Scientist: The target is a stress-response A/B barrel domain-containing protein from Thermosporothrix, possibly just one domain of it, and the binder is a nanobody.

The target sequence is: MIIHLALYRFFPEVSEEQRTACIRELEASTERTGLVAWFTGGRHLALPADEPVQQFIYDYAALWGFTDQQALEAFSIHPAMKQWVATFVRPFVEKLAIANFKDGLSQSKEEGAWACLLRGNEY

The starting nanobody is: QVQLQESGGGLVQPGGSLRLSCAASGSIFSDYVLGWYRQPPGKQREWVATISVEGNTVYADSVKGRFAISRDNAKNTVYLQMNDLKPEDTAVYYCNAVSRKTRSWGQGTQVTVSS

Co-folded model of the target and the binder:
């Protein structure tokens, strides 16, 4: 399983209705591709610990699961996703962070050493 | 830098139609994402519609199916076609233009739907 992570910070003037429309259309565009095994996202949960690190706080996180790298590559150039990016990211998103990585739980038996280690020694 | 001027506001009866225009000067409009917003009496400004550089549109739920945003890059103009107008559509309507570097607003045009 390959995970595509995106973190979005909106410009301060972007309203809650605009943010909601952006997120709703992301979900719809994700579905239209037919390339995604699963999707989840969430708004930032404000914590007191945020105070000293405000410049690193993002407003919304999105995670997409892909069965293989070919699906992720096709997703990244899919017309539905390009259209969503052009409509919402350019005008509303101040900062964007992206990471692509393999899910440790979806790795082979050998790559599942973390799970074995945790079960075997209670750590 | 882009300067924006709205026009086409006025008084209209419920169920009527009105077309707003917003003309730009000072920059090429084709590189901008364009939008319409409105401020009802005594309320905060609220989003109405957005049109991307490529012409993709998105609408607030309250106007979906009744309003249509469009752009004419040759004329540096964005339009809002408003159909089936209701008293709750009464507001000052503002256009908005967004590029990578700048965000600009018009001065607004009054739309009044009187019953």
């Amino acid at each position: 399983m390959i995970i595509h992570l995106a973190l979005y910070r909106f410009f301060p003037e972007v309203s809650e209705e605009q943010r909601t429309a952006c997120i709703r259309e992301l979900e719809a565009s994700t579905e239209r591709t037919g390339l995604v095994a699963w999707f989840t996202g969430g708004r930032h949960l404000a914590l007191p610990a945020d105070e000293p690190v405000q410049q690193f706080i993002y407003d919304y996180a999105a995670l997409w699961g892909f069965t293989d790298q070919q699906a992720l590559e096709a997703f990244s150039i899919h017309p539905a996703m390009k259209q969503w990016v052009a409509t919402f990211v350019r005008p509303f998103v101040e900062k964007l962070a992206i990471a692509n990585f393999k899910d440790g739980l979806s790795q082979s038996k050998e790559e599942g050493a973390w799970a074995c280690l945790l079960r075997g020694n209670e750590y | 830098q882009v300067q924006l001027q709205e026009s086409g506001g006025g008084l209209v009866q419920p169920g009527g139609s009105l077309r707003l225009s917003c003309a730009a000067s000072g920059s090429i409009f084709s590189d901008y994402v364009l939008g319409w917003y409105r401020q009802p009496p005594g309320k905060q400004r609220e989003w109405v519609a957005t049109i991307s550089v490529e012409g993709n549109t998105v609408y607030a739920d309250s106007v979906k199916g009744r309003f249509a945003i469009s752009r004419d890059n040759a004329k540096n103009t964005v339009y809002l076609q408003m159909n089936d107008l209701k008293p709750e559509d009464t507001a000052v309507y503002y256009c908005n233009a967004v590029s990578r570097k700048t965000r600009s607003w018009g001065q607004g045009t009054q739309v009044t739907v009187s019953s």

What is the site like?

Colleague: Its helical parts include target Glu17, Gln18, Ala21, Arg24, Glu25, Gln83, Thr87 and Phe88, while loops supply Phe11, Glu13, Arg90, Pro91 and Phe92, among others. Numbering is sequential along each chain, with no antibody scheme. Every structure and binding effect here is computed rather than measured.

Scientist: What do S52Y and N56Y do in the binder's CDR2 loop?

Colleague: Computed binding goes down. Two small polar side chains become bulky aromatics, but neither the start nor this mutant is placed reliably on the target, so contacts cannot explain the drop.

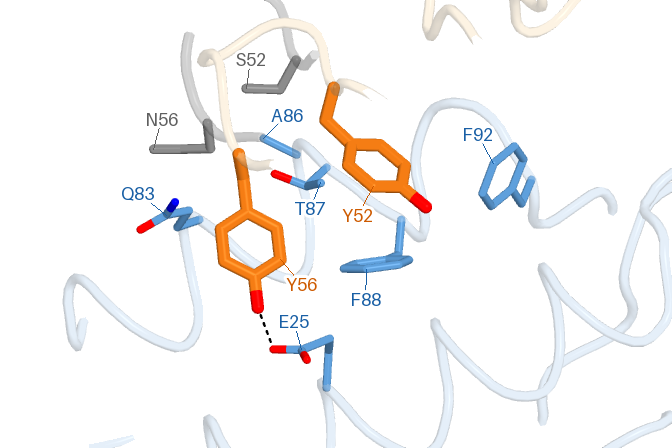
S52Y and N56Y near target Gln83, Thr87 and Phe88, with old side chains gray, new ones orange and target residues blue. Here and below, any dashes link polar atoms that lie close in one sampled model; the description keeps to bonds found in a majority of the models.

Scientist: What about D31Y in CDR1 with R103L in CDR3?

Colleague: That mutant is a poorer predicted binder than the start. It trades two charges for more hydrophobic surface, yet its position on the target stays uncertain.

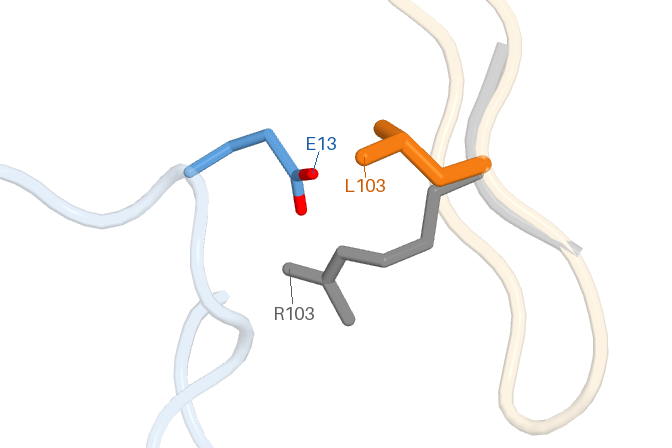
R103L near target Glu13, with the old binder laid onto the new pose.

Scientist: And R103L with Y59F in CDR2?

Colleague: Predicted binding is reduced. Removing a positive charge and a tyrosine hydroxyl yields no dependable interface to interpret.

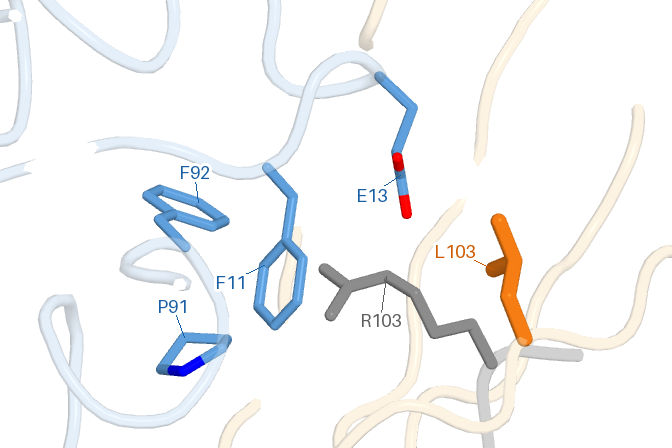
R103L with target Phe11, Glu13, Pro91 and Phe92.

Scientist: How does V58I in CDR2 fare alone?

Colleague: It is disfavored by the calculation. Isoleucine adds just one carbon, and without a trustworthy pose the reason is unclear.

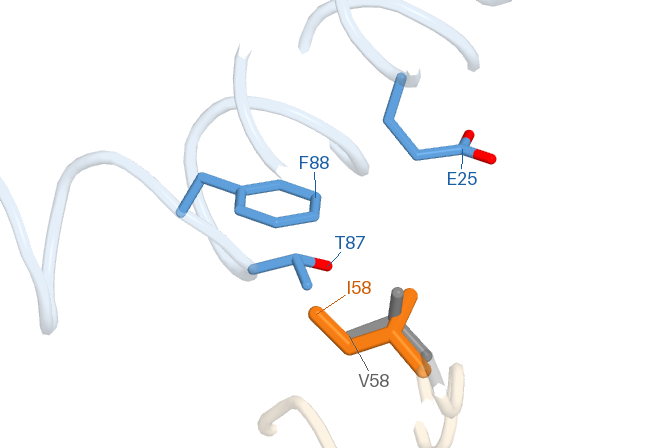
V58I with target Glu25, Thr87 and Phe88.

Scientist: What happens with S52I and N56S?

Colleague: Computed binding goes down. A greasier side chain at 52 and a shorter one at 56 leave the docking unresolved, and the start remains the running best.

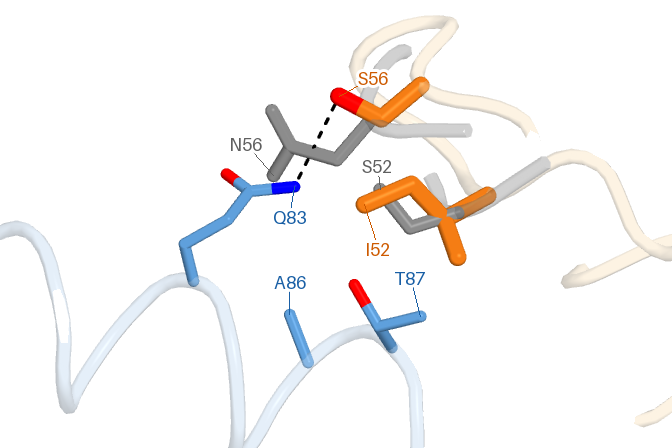
S52I and N56S beside target Gln83, Ala86 and Thr87.

Scientist: And N56H with R103F?

Colleague: Predicted binding is improved, and this becomes the running best. The nanobody now has a well-defined position. Its His56 hydrogen-bonds to target Gln83 and rests against Gln83 and Thr87, while its Phe103 lies against target Phe11, Glu13 and Phe92. A phenyl ring plausibly suits those aromatic neighbors better than charged arginine, and histidine offers both a flat face and polar nitrogens. The replacements arrive together, so neither gets sole credit.

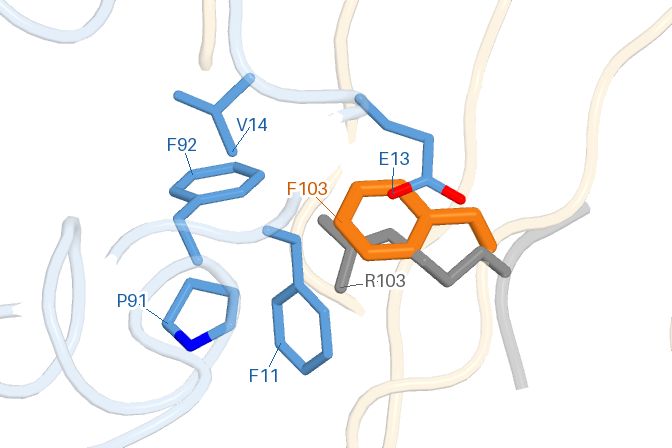
R103F among target Phe11, Glu13, Val14, Pro91 and Phe92.

Scientist: From that design, what do S52N and F103E do?

Colleague: Computed binding goes down sharply. In the running best, binder Ser52 sits against target Thr87 and Phe103 meets the aromatic patch, whereas the mutant has no reliable placement. A carboxylate probably suits that patch poorly, though the larger Asn52 may contribute.

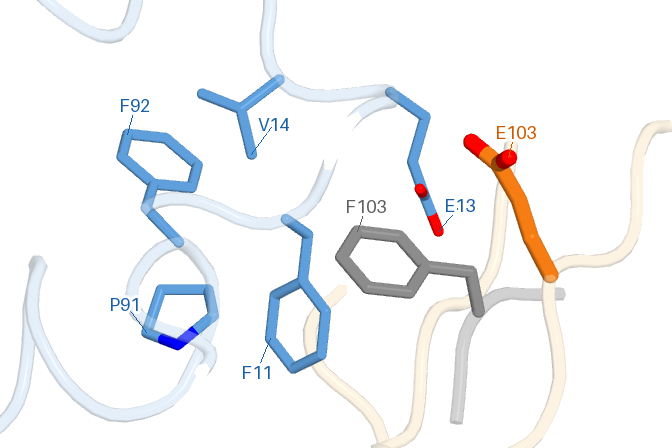
F103E with target Phe11, Glu13 and Phe92.

Scientist: What about V33I in CDR1 with H56N?

Colleague: It is a far poorer predicted binder, and its pose becomes uncertain. Binder Val33 normally contacts target Pro91 and Phe92, where isoleucine might crowd. Returning to asparagine at 56 also gives up the ring that meets target Gln83 and Thr87. Either change could be responsible.

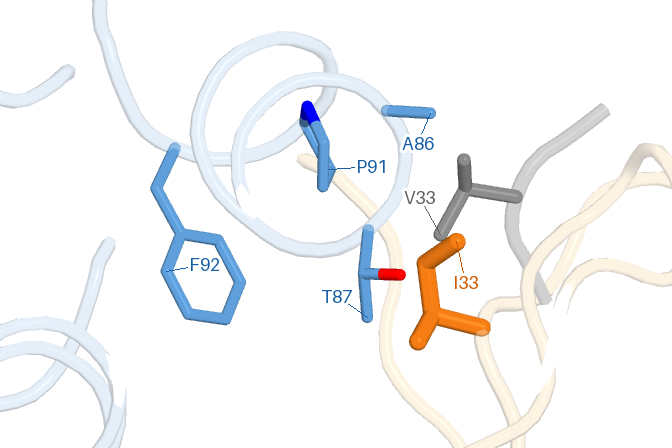
V33I near target Thr87, Pro91 and Phe92.

Scientist: And V33S with S52R?

Colleague: The pair is strongly disfavored by the calculation, with no credible docking. Serine offers less nonpolar surface than valine to target Pro91 and Phe92, and arginine may be too long for the space beside target Thr87.

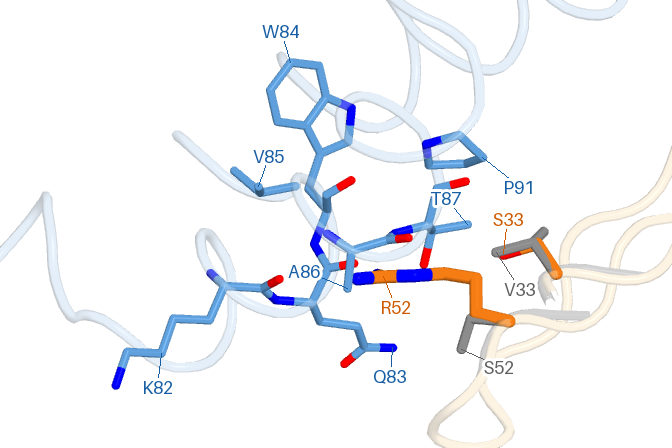
V33S and S52R laid onto the earlier design's pose, near target Gln83, Ala86, Thr87 and Pro91.

Scientist: What does V58T do by itself?

Colleague: Predicted binding is greatly reduced. Binder Val58 leans on target Phe88, and with threonine the complex is no longer well defined. The two side chains have nearly the same shape, but one methyl becomes a hydroxyl, which suggests this contact needs to be nonpolar. Extra hydrophobic bulk is not automatically useful, since isoleucine is disfavored in the starting design.

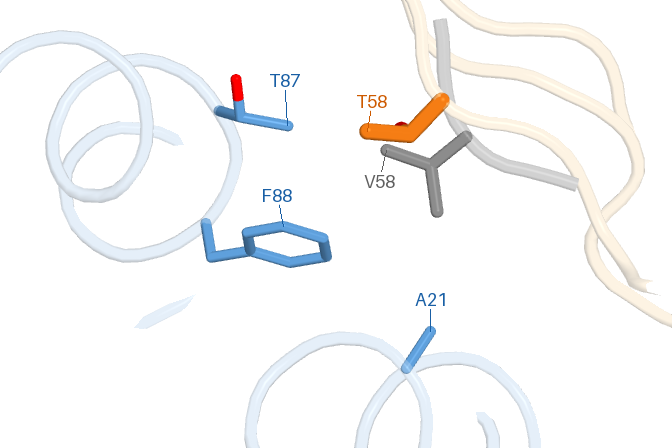
V58T beside target Ala21, Thr87 and Phe88.

Scientist: How about T50Y in CDR2 with K101E in CDR3?

Colleague: Computed binding goes down steeply. Beforehand, binder Thr50 touches target Phe92 and binder Lys101 lies along target Phe11; afterward, no contacts can be trusted. Tyrosine may be too large, but its effect cannot be separated from the charge reversal.

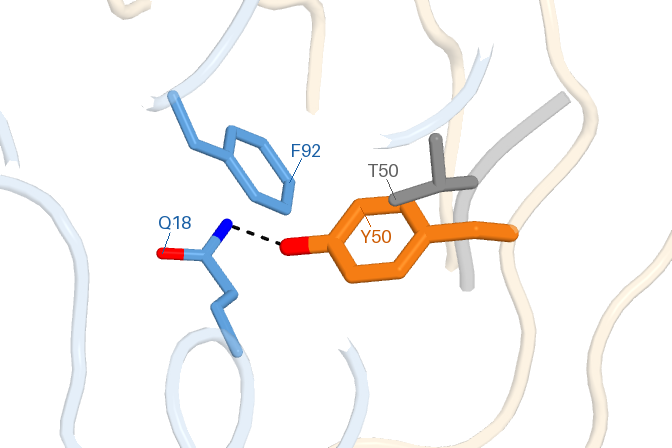
T50Y with target Gln18 and Phe92.

Scientist: And T50L with V98S in CDR3?

Colleague: This is a much poorer predicted binder, without a settled pose. Leucine adds bulk where Thr50 meets target Phe92, and serine removes the branched surface that binder Val98 presents to target Pro91. Both could disturb a close fit.

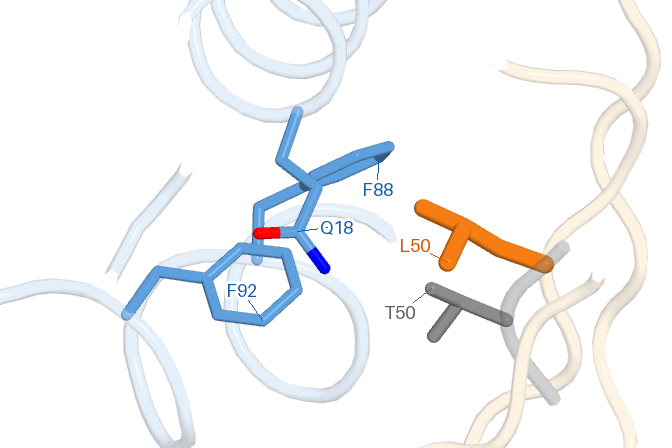
T50L near target Gln18, Phe88 and Phe92.

Scientist: What comes of S52A and F103L?

Colleague: Predicted binding is heavily reduced, and the placement becomes doubtful. Alanine drops the hydroxyl beside target Thr87. Leucine stays hydrophobic but lacks the ring that meets target Phe11 and Phe92, so aromatic shape may matter, although this pair does not isolate it.

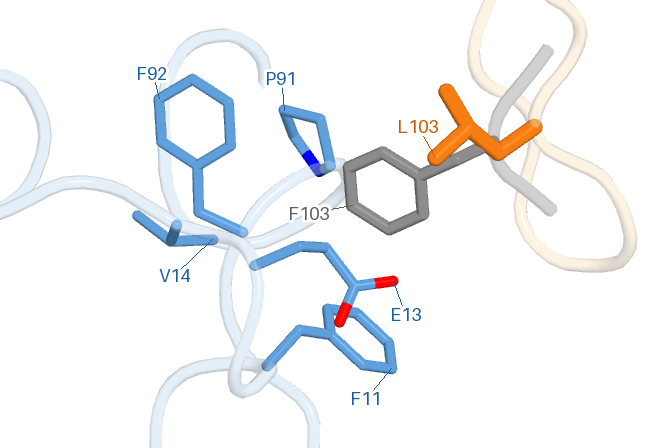
F103L among target Phe11, Glu13, Pro91 and Phe92.

Scientist: What about T50D with K101E?

Colleague: The calculation strongly disfavors it and finds no convincing arrangement. Two carboxylates replace side chains that touch target Phe92 and Phe11. Taking charges out of water to sit against those rings is probably costly.

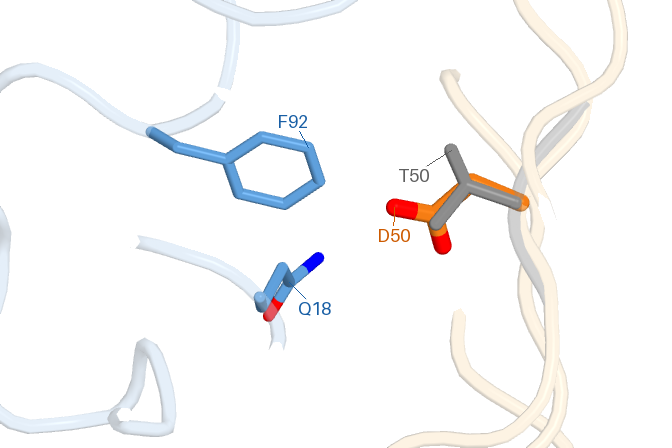
T50D laid onto the earlier design's pose, beside target Gln18 and Phe92.

Scientist: And V33I together with S52A?

Colleague: Computed binding goes down a long way. These are modest changes to residues facing target Pro91, Phe92 and Thr87, yet the defined pose is lost. The fit may be tight there, though the contacts do not explain so large a drop. The N56H, R103F design is still the running best.

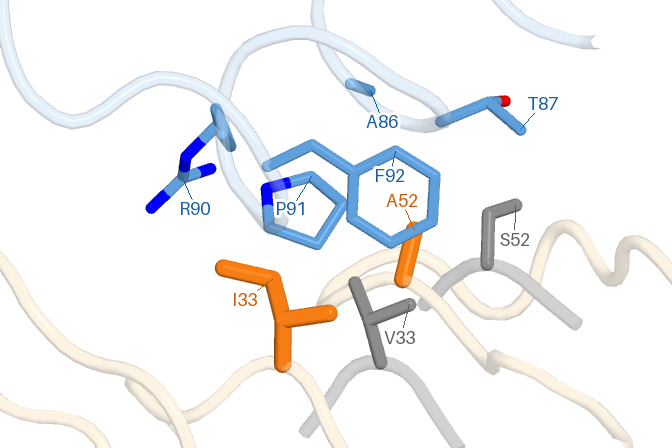
V33I and S52A with target Ala86, Thr87, Pro91 and Phe92.

Scientist: What does K101G do?

Colleague: It gives a better predicted binder and is carried forward. Where lysine lies along target Phe11, glycine only grazes Phe11 and Pro91, but binder Val98 gains a contact with target Phe92. Losing the side chain, or gaining glycine's backbone freedom, may let CDR3 settle closer. A replacement can give up some of its own contact and still help the interface.

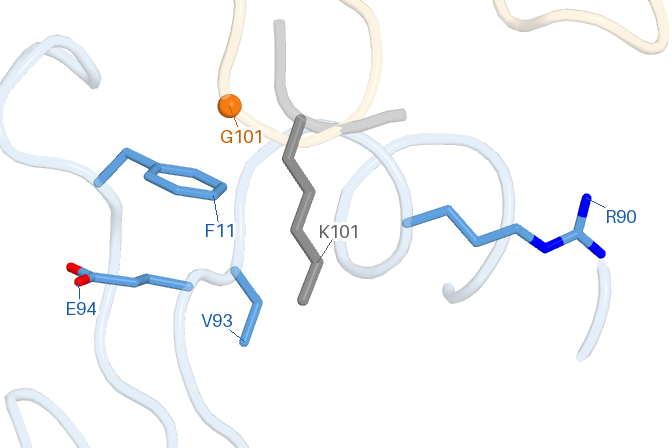
K101G near target Phe11, Arg90, Val93 and Glu94.

Scientist: On that background, how do S52E and R100V fare?

Colleague: Predicted binding is greatly reduced, leaving no dependable pose. Binder Ser52 only brushes target Ala86 and Thr87, and Arg100 in CDR3 hardly reaches target Phe11, so lost contacts explain little. Glutamate may not fit at 52, or the shift toward negative charge may matter.

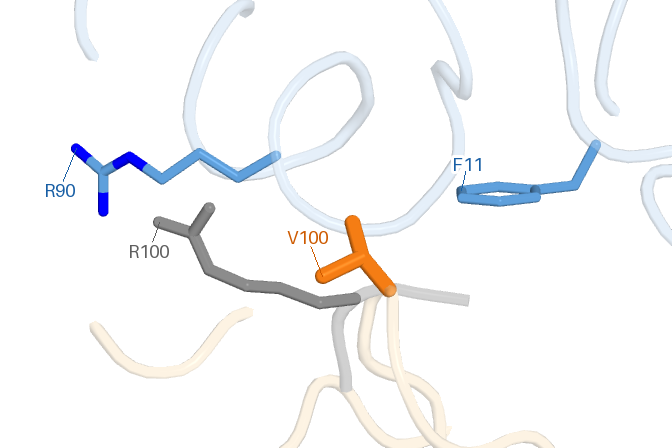
R100V laid onto the earlier design's pose, with target Phe11 and Arg90.

Scientist: And V98L with F103L?

Colleague: That mutant is a far poorer predicted binder and cannot be placed with confidence. Binder Val98 contacts target Pro91 and Phe92, and Phe103 contacts target Phe11, Glu13 and Phe92. Both replacements remain hydrophobic, which suggests that shape counts at one or both positions.

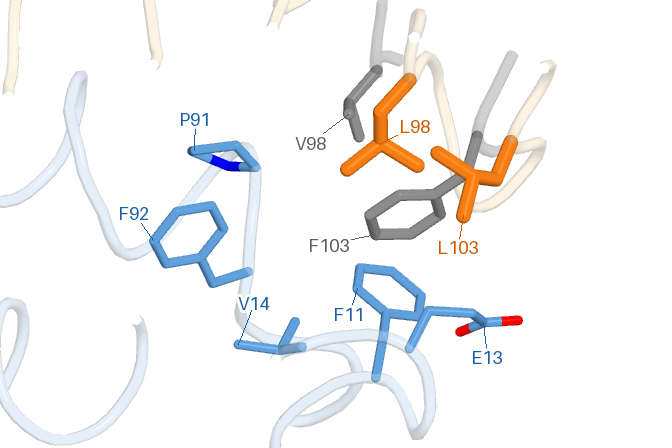
F103L and V98L with target Phe11, Glu13, Pro91 and Phe92.

Scientist: What about V53T in CDR2 with S99E in CDR3?

Colleague: Computed binding goes up greatly, making this the running best. Neither position keeps a consistent contact with the target, before or after. Elsewhere, binder His56 gains a hydrogen bond and close contact with target Glu25, while binder Lys64 approaches target Arg24, a potentially repulsive pairing. The more polar side chains may shift the loops or the docking angle, but the contacts do not show how, or which replacement matters.

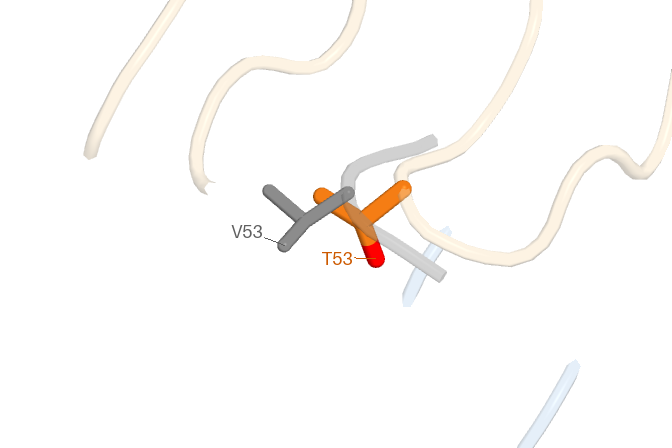
V53T, with no target residue close enough to be drawn.

Scientist: Which design is best overall?

Colleague: The one carrying V53T, N56H, S99E, K101G and R103F. It is a far better predicted binder than the start, with a confidently modelled interface.

Its sequence is: QVQLQESGGGLVQPGGSLRLSCAASGSIFSDYVLGWYRQPPGKQREWVATISTEGHTVYADSVKGRFAISRDNAKNTVYLQMNDLKPEDTAVYYCNAVERGTFSWGQGTQVTVSS

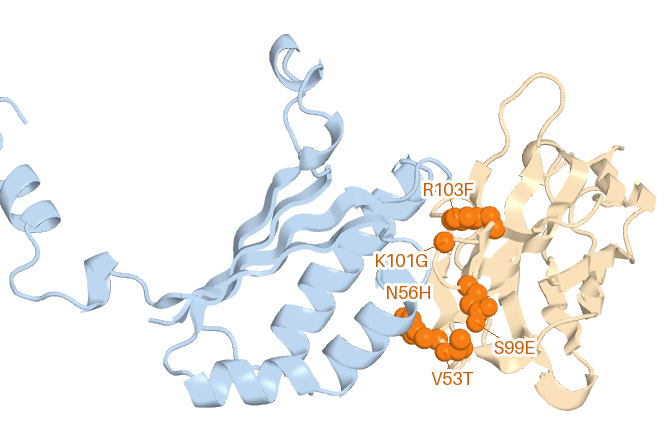
The whole final complex, with the target pale blue, the binder pale orange and side chains that differ from the start as orange spheres.

Scientist: So what does this target want from a binder?

Colleague: The predictions favor closely fitted, mostly nonpolar cover for its phenylalanines and Pro91. An aromatic ring at binder position 103 meets target Phe11, Glu13 and Phe92. Compact valines at binder 33 and 98 meet Pro91 and Phe92, binder Thr50 adds to the Phe92 contact, and binder Val58 covers Phe88. Glycine is favored at binder 101, where the final model has a backbone-to-backbone hydrogen bond with target Pro91.

On the polar side, they favor binder His56, hydrogen-bonding to target Glu25 and Gln83, and a small Ser52 against target Thr87. The framework takes part too, though no replacement probes it. Binder Tyr37 hydrogen-bonds to target Gln18, binder Trp47 lies over target Glu17, Gln18 and Ala21, and binder Asp61 forms a salt bridge with target Arg24. Binder Thr53 and Glu99 are favored as a pair, apparently indirectly.

Scientist: And what should a design avoid?

Colleague: The clearest predicted penalty is for a hydroxyl at binder 58. Paired replacements also argue, less directly, against acids facing the aromatic patch, extra bulk at 50 or 52, resizing the valines at 33 or 98, and losing the ring at 103. Some like charges remain close, with binder Asp61, Lys64 and Arg100 near target Glu17, Arg24 and Arg90 respectively, and whether relieving them helps is unknown. Above all, the predictions favor preserving side-chain shape around target Pro91 and Phe92, where even conservative pairs of replacements are costly.